Minibinder design against a Clostridium Spo0A homolog

The target was the stage 0 sporulation protein A (Spo0A) homolog from Clostridium, possibly a single domain of the full protein. Spo0A proteins are response regulators that control entry into sporulation.

Target sequence: MKKKILVVDDSSYMRMFLTKIIKKTDKYLVFDAPEKDYAIDVFNTVKPDIVTLDLDISENRWGGMEVLTEMIKINPETVVIIITASGDESIKEECMKLGAKNYIKKPVDTGVLLKTIEQYL

Starting binder, 63 residues: SEEAKREFLKDFNMFKAQIKRAVENGHDIDILVDVAVVLIKETGREEYFKELEEHVARVLAEN

Predicted structure:
């Protein structure tokens, strides 16, 4: 059974890009969500093995932190990979303290992303 | 509107940066270019096709 990846980003074009590069490997089932509430609904229904999460998915710049916190609260074993343009080191440190497994700054190196995903599966 | 243009430019400039990163790291850019083309077409901002083409050419020339 293929492993499941949930892509959370408010840009439909970024979701399209990430979905296409992950699907091109032919190793994973890919789901996506554009905002917090839908992301949590898909997370509970699909139970993805990995979540890639953009921090800027709502009105405020901290919306992704809320999603991260909620997903870890639901399942502490969840592998969350942060992928974001936002990013001073204090935000990265806070994400890791909240339970993120990795933090990737945009623009995304495709090789790094795919290697990171494979590392946790 | 100004907001719509701002949202377009945010995405367009991100994809220009994604393309540059991919070329620098020796990765295929076909998917990135395809998505950038979709962005331009769907938003009706076809004047940006020339800028996309010029960016790709410049980045490829720079390795």
């Amino acid at each position: 059974m293929k492993k499941k990846i949930l892509v959370v980003d408010d840009s439909s074009y970024m979701r399209m890009f990430l979905t296409k590069i992950i699907k091109k490997t032919d190793k994973y089932l890919v789901f996506d969500a554009p905002e917090k509430d839908y992301a949590i609904d898909v997370f509970n229904t699909v139970k993805p093995d990995i979540v890639t999460l953009d921090l800027d998915i709502s009105e405020n710049r901290w919306g992704g932190m809320e999603v991260l916190t909620e997903m870890i609260k639901i399942n502490p074993e969840t592998v969350v990979i942060i992928i974001t343009a936002s990013g001073d080191e204090s935000i990265k440190e806070e994400c890791m303290k909240l339970g993120a497994k990795n933090y990737i700054k945009k623009p995304v190196d495709t090789g790094v992303l795919l290697k990171t995903i494979e590392q946790y599966l | 509107s100004e907001e719509a243009k701002r949202e377009f430019l945010k995405d367009f400039n991100m994809f220009k940066a994604q393309i540059k990163r991919a070329v620098e790291n020796g990765h295929d850019i076909d998917i990135l270019v395809d998505v950038a083309v979709v962005l331009i077409k769907e938003t009706g901002r076809e004047e940006y096709f020339k800028e996309l083409e010029e960016h790709v050419a410049r980045v490829l020339a720079e390795n």

The site had a helical part, including target Tyr13, Met14, Met16, Phe17, Lys20, Ile21 and Lys24, and a loop part, including Ser11 and the stretch from Lys106 to Asp109. The binder faced it with its first two helices and the loop between them.

Every structure and outcome here came from computation, and none from an assay. Each step made one or more swaps in the binder and was compared with the baseline, the best design up to that point.

Step 1. Glutamate 42, in the binder's second helix, was changed to serine. It had hydrogen-bonded to target Tyr13. The computed result was essentially unaltered binding, and the baseline stayed as it was. Ser42 made a hydrogen bond to the same tyrosine, which suggested that neither the length nor the charge of glutamate was needed here.

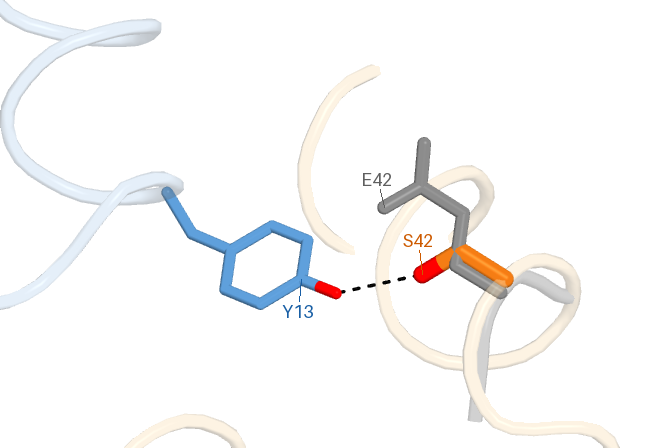
Glutamate 42 to serine beside target Tyr13, with the old side chain in gray, the new one in orange and the target in blue. The close-ups each come from a single predicted structure, whose polar contacts are dashed; the text counts only contacts that most of the models share.

Step 2. Phenylalanine 15 in the first helix was changed to glycine, and valine 35 in the second to phenylalanine. Phe15 had rested against target Tyr13, Met14 and Phe17, and Val35 against target Tyr13, Met16 and Phe17. The predicted call was much worse, and both swaps were dropped. The model found no reliable placement for the binder. Glycine may have left a hollow and loosened its helix, or the added ring may have crowded the same hydrophobic patch; the two could not be separated.

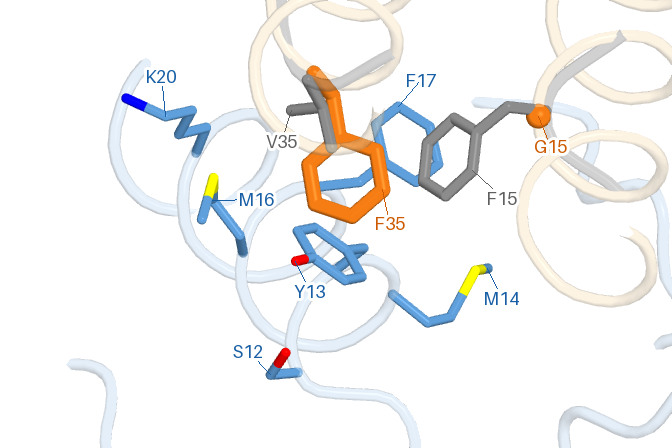
Phenylalanine 15 to glycine and valine 35 to phenylalanine, laid onto the earlier pose near target Tyr13, Met14, Met16 and Phe17.

Step 3. Glutamine 18 in the first helix was changed to lysine, and leucine 39 in the second to tyrosine. Gln18 had touched target Met14, Pro107 and Val108 and hydrogen-bonded to the Val108 backbone, while Leu39 had touched target Tyr13. Taken together, the swaps appeared to strongly disfavor binding in the prediction, and were discarded. No dependable bound arrangement emerged. Lysine may have been a poor substitute for a neutral amide against the target backbone, though the bulkier tyrosine could also have been responsible.

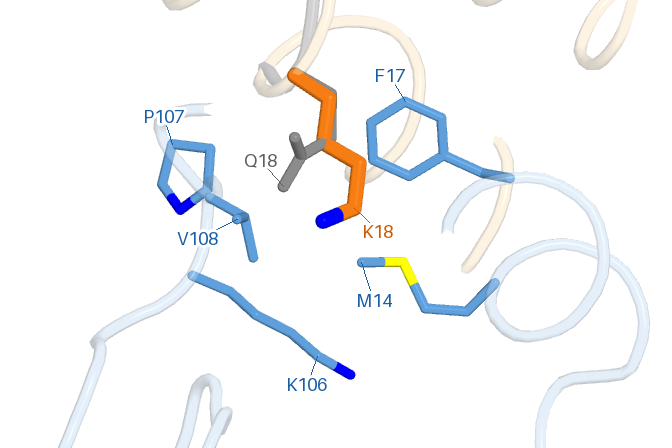
Glutamine 18 to lysine, laid onto the earlier pose near target Met14, Pro107 and Val108.

Step 4. Aspartate 11 in the first helix, which had hydrogen-bonded to target Ser11, was changed to tyrosine. With this swap in place, the binder was expected to bind far more weakly, so the aspartate stayed. The modelled complex was too uncertain to read contacts from. A short carboxylate is a good partner for a serine, and a large ring probably could not reproduce that geometry.

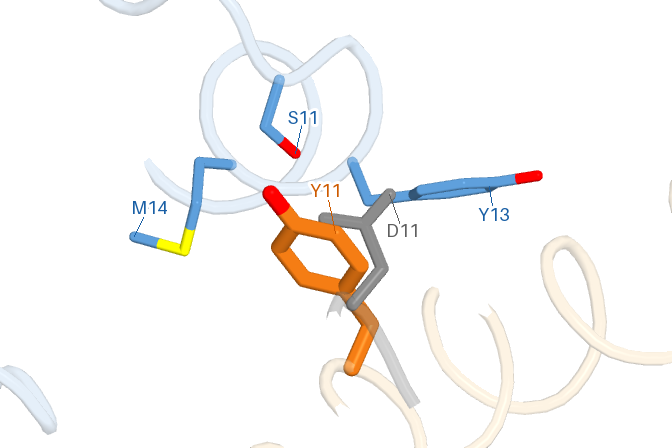
Aspartate 11 to tyrosine, with target Ser11, Tyr13 and Met14.

Step 5. Glutamine 18 and valine 35 were both changed to tryptophan, and leucine 39 to methionine. Gln18 had held the target loop at Pro107 and Val108, while Val35 and Leu39 had sat on the target helix around Tyr13. The variant was modelled as a severely compromised binder and was set aside. It had no trustworthy position on the target. The tryptophans may have been too large for an already close fit, but no single swap could be blamed.

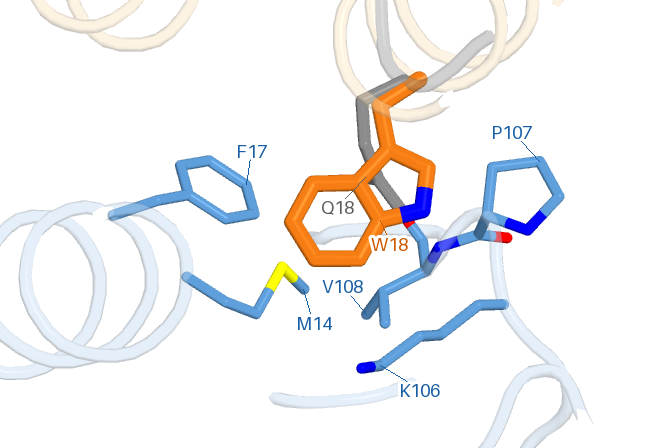
Glutamine 18 to tryptophan, laid onto the earlier pose near target Met14, Phe17, Pro107 and Val108.

Step 6. Alanine 36 in the second helix, which had no consistent contact with the target, was changed to isoleucine. Much tighter binding was computed, and the variant became the baseline. Ile36 had no consistent target contact in this model either, but binder Met14 now reached target Pro107 and binder Arg21 lay against target Asp109. The larger hydrophobic side chain may have acted indirectly, by settling the binder's helices into a better arrangement.

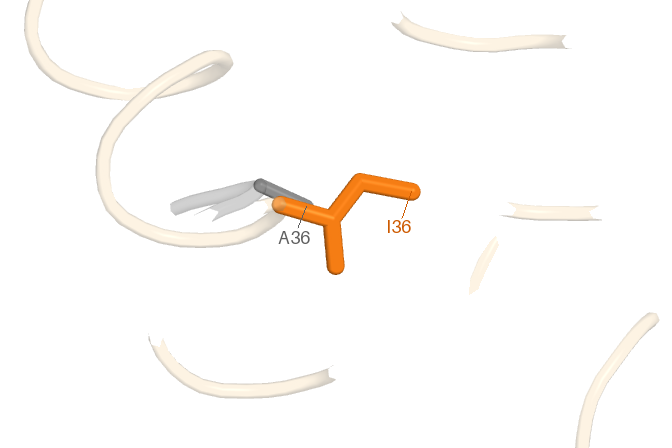
Alanine 36 to isoleucine, with no target residue close enough to be drawn.

Step 7. Valine 35, which lay against target Tyr13, Met16 and Phe17, was changed to proline. The prediction came out much worse, and the baseline was unchanged. The binder could not be placed with confidence. Proline lacks a backbone amide hydrogen and tends to bend a helix, which may have been costly in this particular sequence.

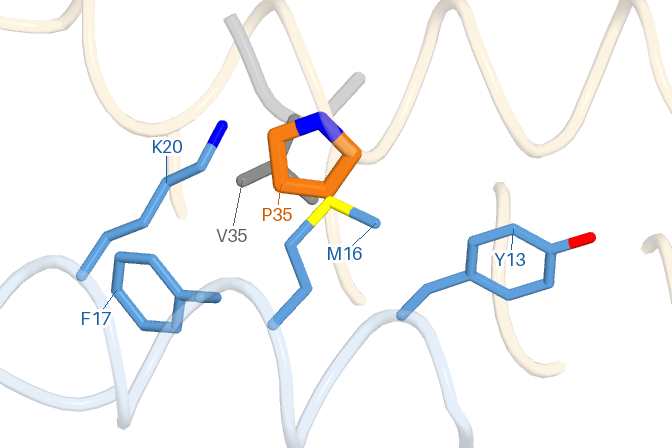
Valine 35 to proline, with target Tyr13, Met16, Phe17 and Lys20.

Step 8. Methionine 14 in the first helix was changed to phenylalanine, together with valine 35 to proline. Binder Met14 had touched target Lys106 and Pro107, and Val35 the patch around target Phe17. As a pair, the swaps were predicted to disfavor binding heavily, and neither was kept. The binder's position was again unresolved. Since the proline alone had given a similar result, little could be inferred about the phenylalanine.

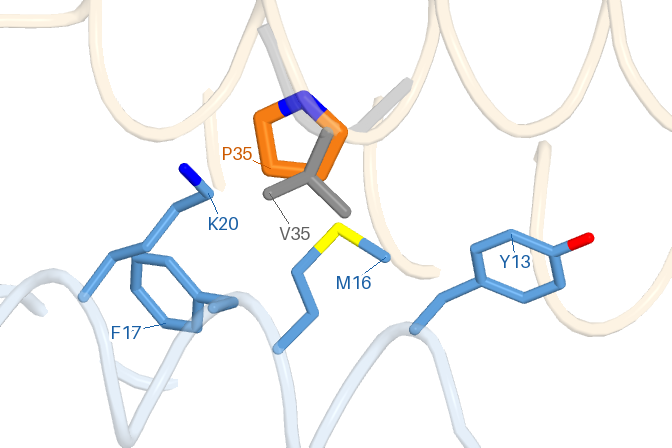
Valine 35 to proline, laid onto the earlier pose near target Tyr13, Met16, Phe17 and Lys20.

Step 9. Arginine 21 in the first helix was changed to leucine, histidine 27 in the loop to aspartate, and valine 35 to proline. Arg21 had hydrogen-bonded to the backbone of target Pro107 and touched Asp109. His27 had hydrogen-bonded to target Asp109, and Val35 had touched target Tyr13, Met16 and Phe17. With these swaps in place, the binder plausibly bound better according to the model, and all three entered the baseline. Leu21 lay against target Pro107 and Asp109, Asp27 only grazed target Thr110, and Pro35 rested on target Met16 and Phe17. Binder Asp34 gained a salt bridge to target Lys20, while binder Gln18 reached target Phe17 and binder Val38 reached target Tyr13. The changes at 21 and 27 may have let the binder reseat in a way that accommodated proline. The gain belonged to the combination.

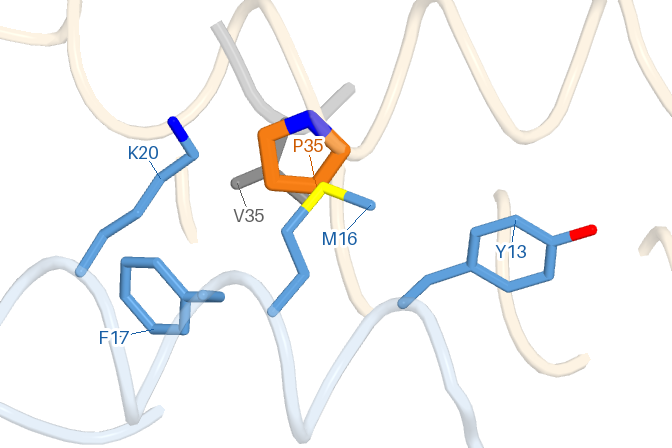
Valine 35 to proline, shown against target Tyr13, Met16, Phe17 and Lys20.

Step 10. Valine 38 was changed to threonine and glutamate 42 to glutamine, both in the second helix. Val38 had touched target Tyr13 and Met16, and Glu42 had hydrogen-bonded to Tyr13. The variant behaved as an improved binder in the prediction and became the baseline. Thr38 kept only Met16, and Gln42 made no lasting target contact. Target Tyr13 instead met binder Met14 and hydrogen-bonded to the backbone of binder Leu32, while Pro35 reached target Lys20. Binder Phe15 lost target Met14 and Phe17, and binder Met14 lost target Pro107. The pair may have freed the tyrosine to settle between the binder's helices.

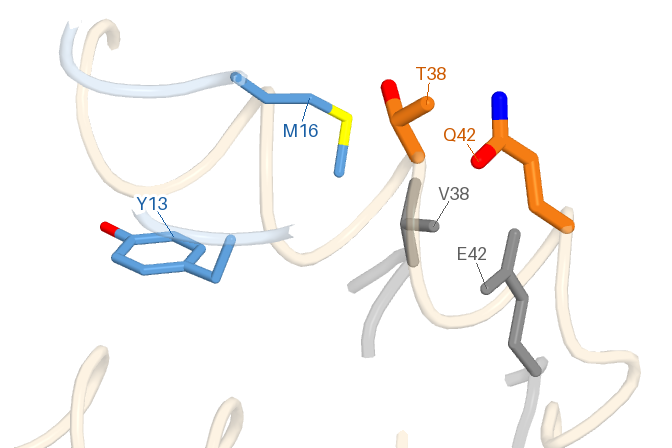
Valine 38 to threonine and glutamate 42 to glutamine, with target Tyr13 and Met16.

Step 11. Lysine 41 in the second helix, which had no regular contact with the target, was changed to arginine. Computed binding was about the same, and the lysine was retained. Arg41 also stayed clear of the target, so exchanging one long positive side chain for another presumably mattered little.

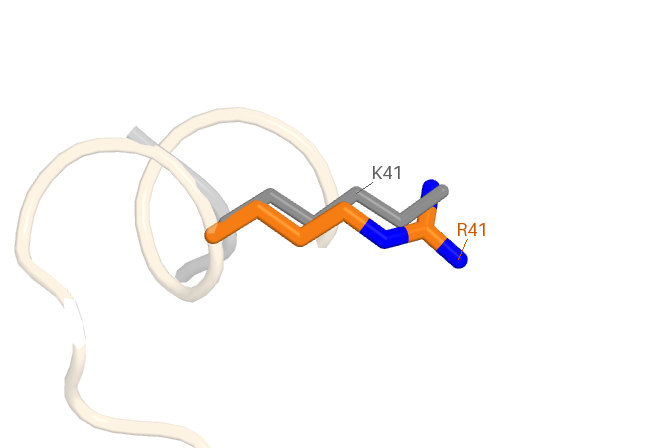
Lysine 41 to arginine, with no target residue near enough to be drawn.

Step 12. Isoleucine 36, which by now rested on target Tyr13, was changed to glutamate. The modelled call was far worse, and the isoleucine stayed. Glu36 did not hold that contact, and Tyr13 also lost its packing with binder Asp11 and Met14 and its hydrogen bond to the Leu32 backbone. Binder Phe15 regained target Met14 and Phe17, and binder Ile31 regained target Phe17, but this did not compensate. A charge at this hydrophobic position probably disrupted the tyrosine's seat.

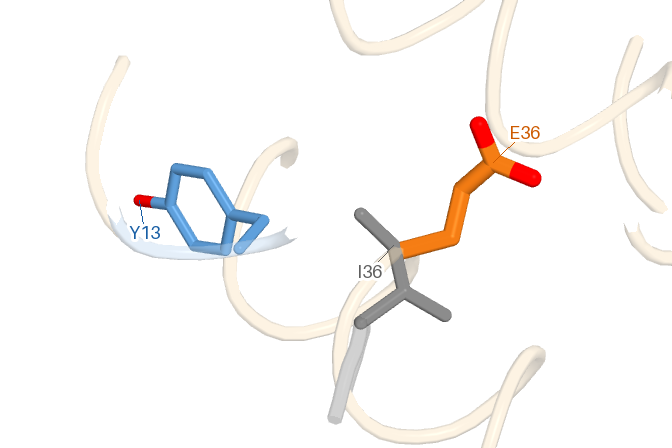
Isoleucine 36 to glutamate, with target Tyr13.

Step 13. Alanine 17 was changed to isoleucine and glutamine 18 to valine, both in the first helix. Ala17 had touched target Pro107. Gln18 had touched target Phe17, Pro107 and Val108 and hydrogen-bonded to the Val108 backbone. Together the swaps appeared highly unfavorable for predicted binding, and were dropped. No credible docked structure resulted. Valine's side chain cannot make that hydrogen bond, and adjacent beta-branched residues may also have strained the helix.

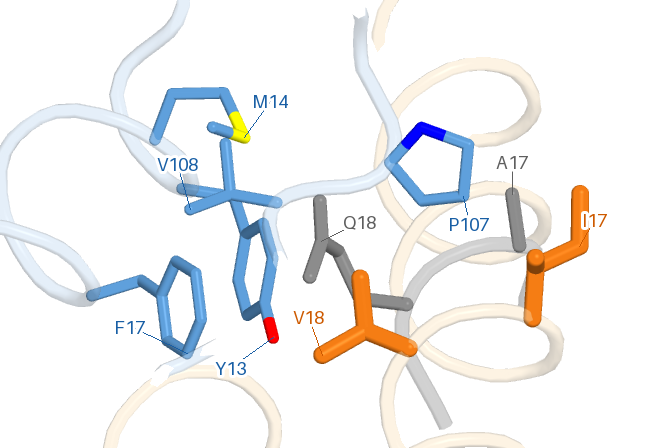
Alanine 17 to isoleucine and glutamine 18 to valine, with target Phe17, Pro107 and Val108.

Step 14. Alanine 17, next to target Pro107, was changed to valine. With this swap, the binder was expected to bind about equally well, and the baseline kept its alanine. Val17 touched the same proline, so the position seemed to tolerate some branching. That cast suspicion on the loss of Gln18 in step 13, although isoleucine, larger than valine, was never tried alone here.

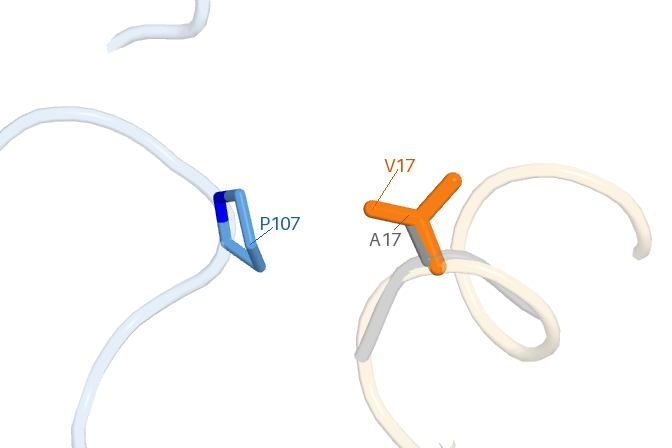
Alanine 17 to valine, with target Pro107.

Step 15. Asparagine 25 in the first helix was changed to histidine, and aspartate 28 in the loop to glutamate. Asn25 had hydrogen-bonded to target Asp109, and Asp28 had just brushed target Lys24. The variant was predicted to be a weaker binder and was not kept. His25 preserved the hydrogen bond and also packed against Asp109, but Glu28 had no persistent contact, and binder Thr38 lost target Met16. The larger side chains may have shifted the binder, though neither was tested separately.

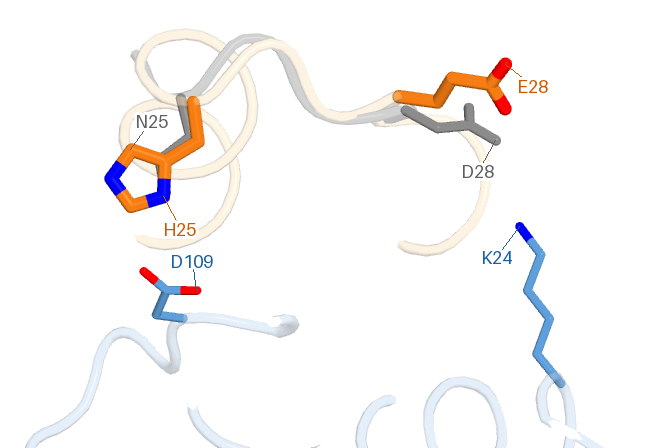
Asparagine 25 to histidine and aspartate 28 to glutamate, with target Lys24 and Asp109.

Step 16. Leucine 32 in the second helix was changed to valine. Its side chain had touched target Phe17, and its backbone had hydrogen-bonded to target Tyr13. Tighter binding was computed, and the swap was carried forward. Val32 kept both interactions, while binder Gln18 stopped packing against target Val108 but kept its hydrogen bond there. The contacts did not explain the gain.

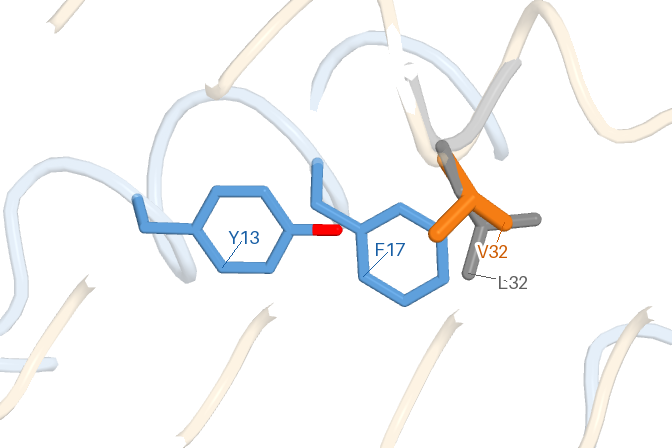
Leucine 32 to valine, with target Tyr13 and Phe17.

The design from step 16 was the best overall, with a confidently modelled interface and much better predicted binding than the start. It carried Leu21, Asp27, Val32, Pro35, Ile36, Thr38 and Gln42.

Final binder: SEEAKREFLKDFNMFKAQIKLAVENGDDIDIVVDPIVTLIKQTGREEYFKELEEHVARVLAEN

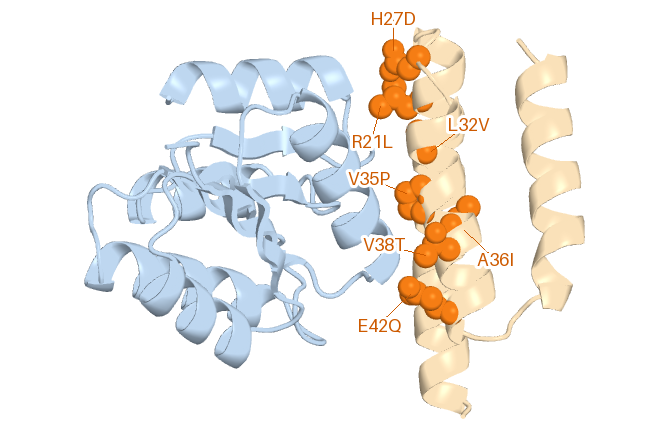
The final complex, with the target in pale blue, the binder in pale orange and the side chains that differ from the start as orange spheres.

The predictions favored a mostly hydrophobic seat for target Tyr13, lined by binder Met14, Phe15, Pro35 and Ile36, with a hydrogen bond to the backbone of binder residue 32. Position 36 did best with isoleucine, ahead of both alanine and glutamate. Compact side chains at binder positions 32, 35 and 38 covered target Phe17 and Met16, helped by Leu39 on Met16 and by Ile31 on target Lys20 and Ile21. Proline at 35 was favored only when it arrived with Leu21 and Asp27.

Along the target loop, the predictions favored a small residue at binder position 17 and leucine at 21 against Pro107, with Gln18 bonded to the Val108 backbone and Asn25 to Asp109. Short acidic side chains suited the edges, where binder Asp11 met target Ser11, and binder Asp34 and Asp28 formed salt bridges with target Lys20 and Lys24. Positions 41 and 42 tolerated the polar alternatives tried.

The clearest things to avoid, on these predictions, were tyrosine at binder position 11 and a negative charge at 36. Every variant that replaced Gln18, removed Phe15 or put an aromatic ring at 35 also fared much worse, although each of those carried other swaps as well.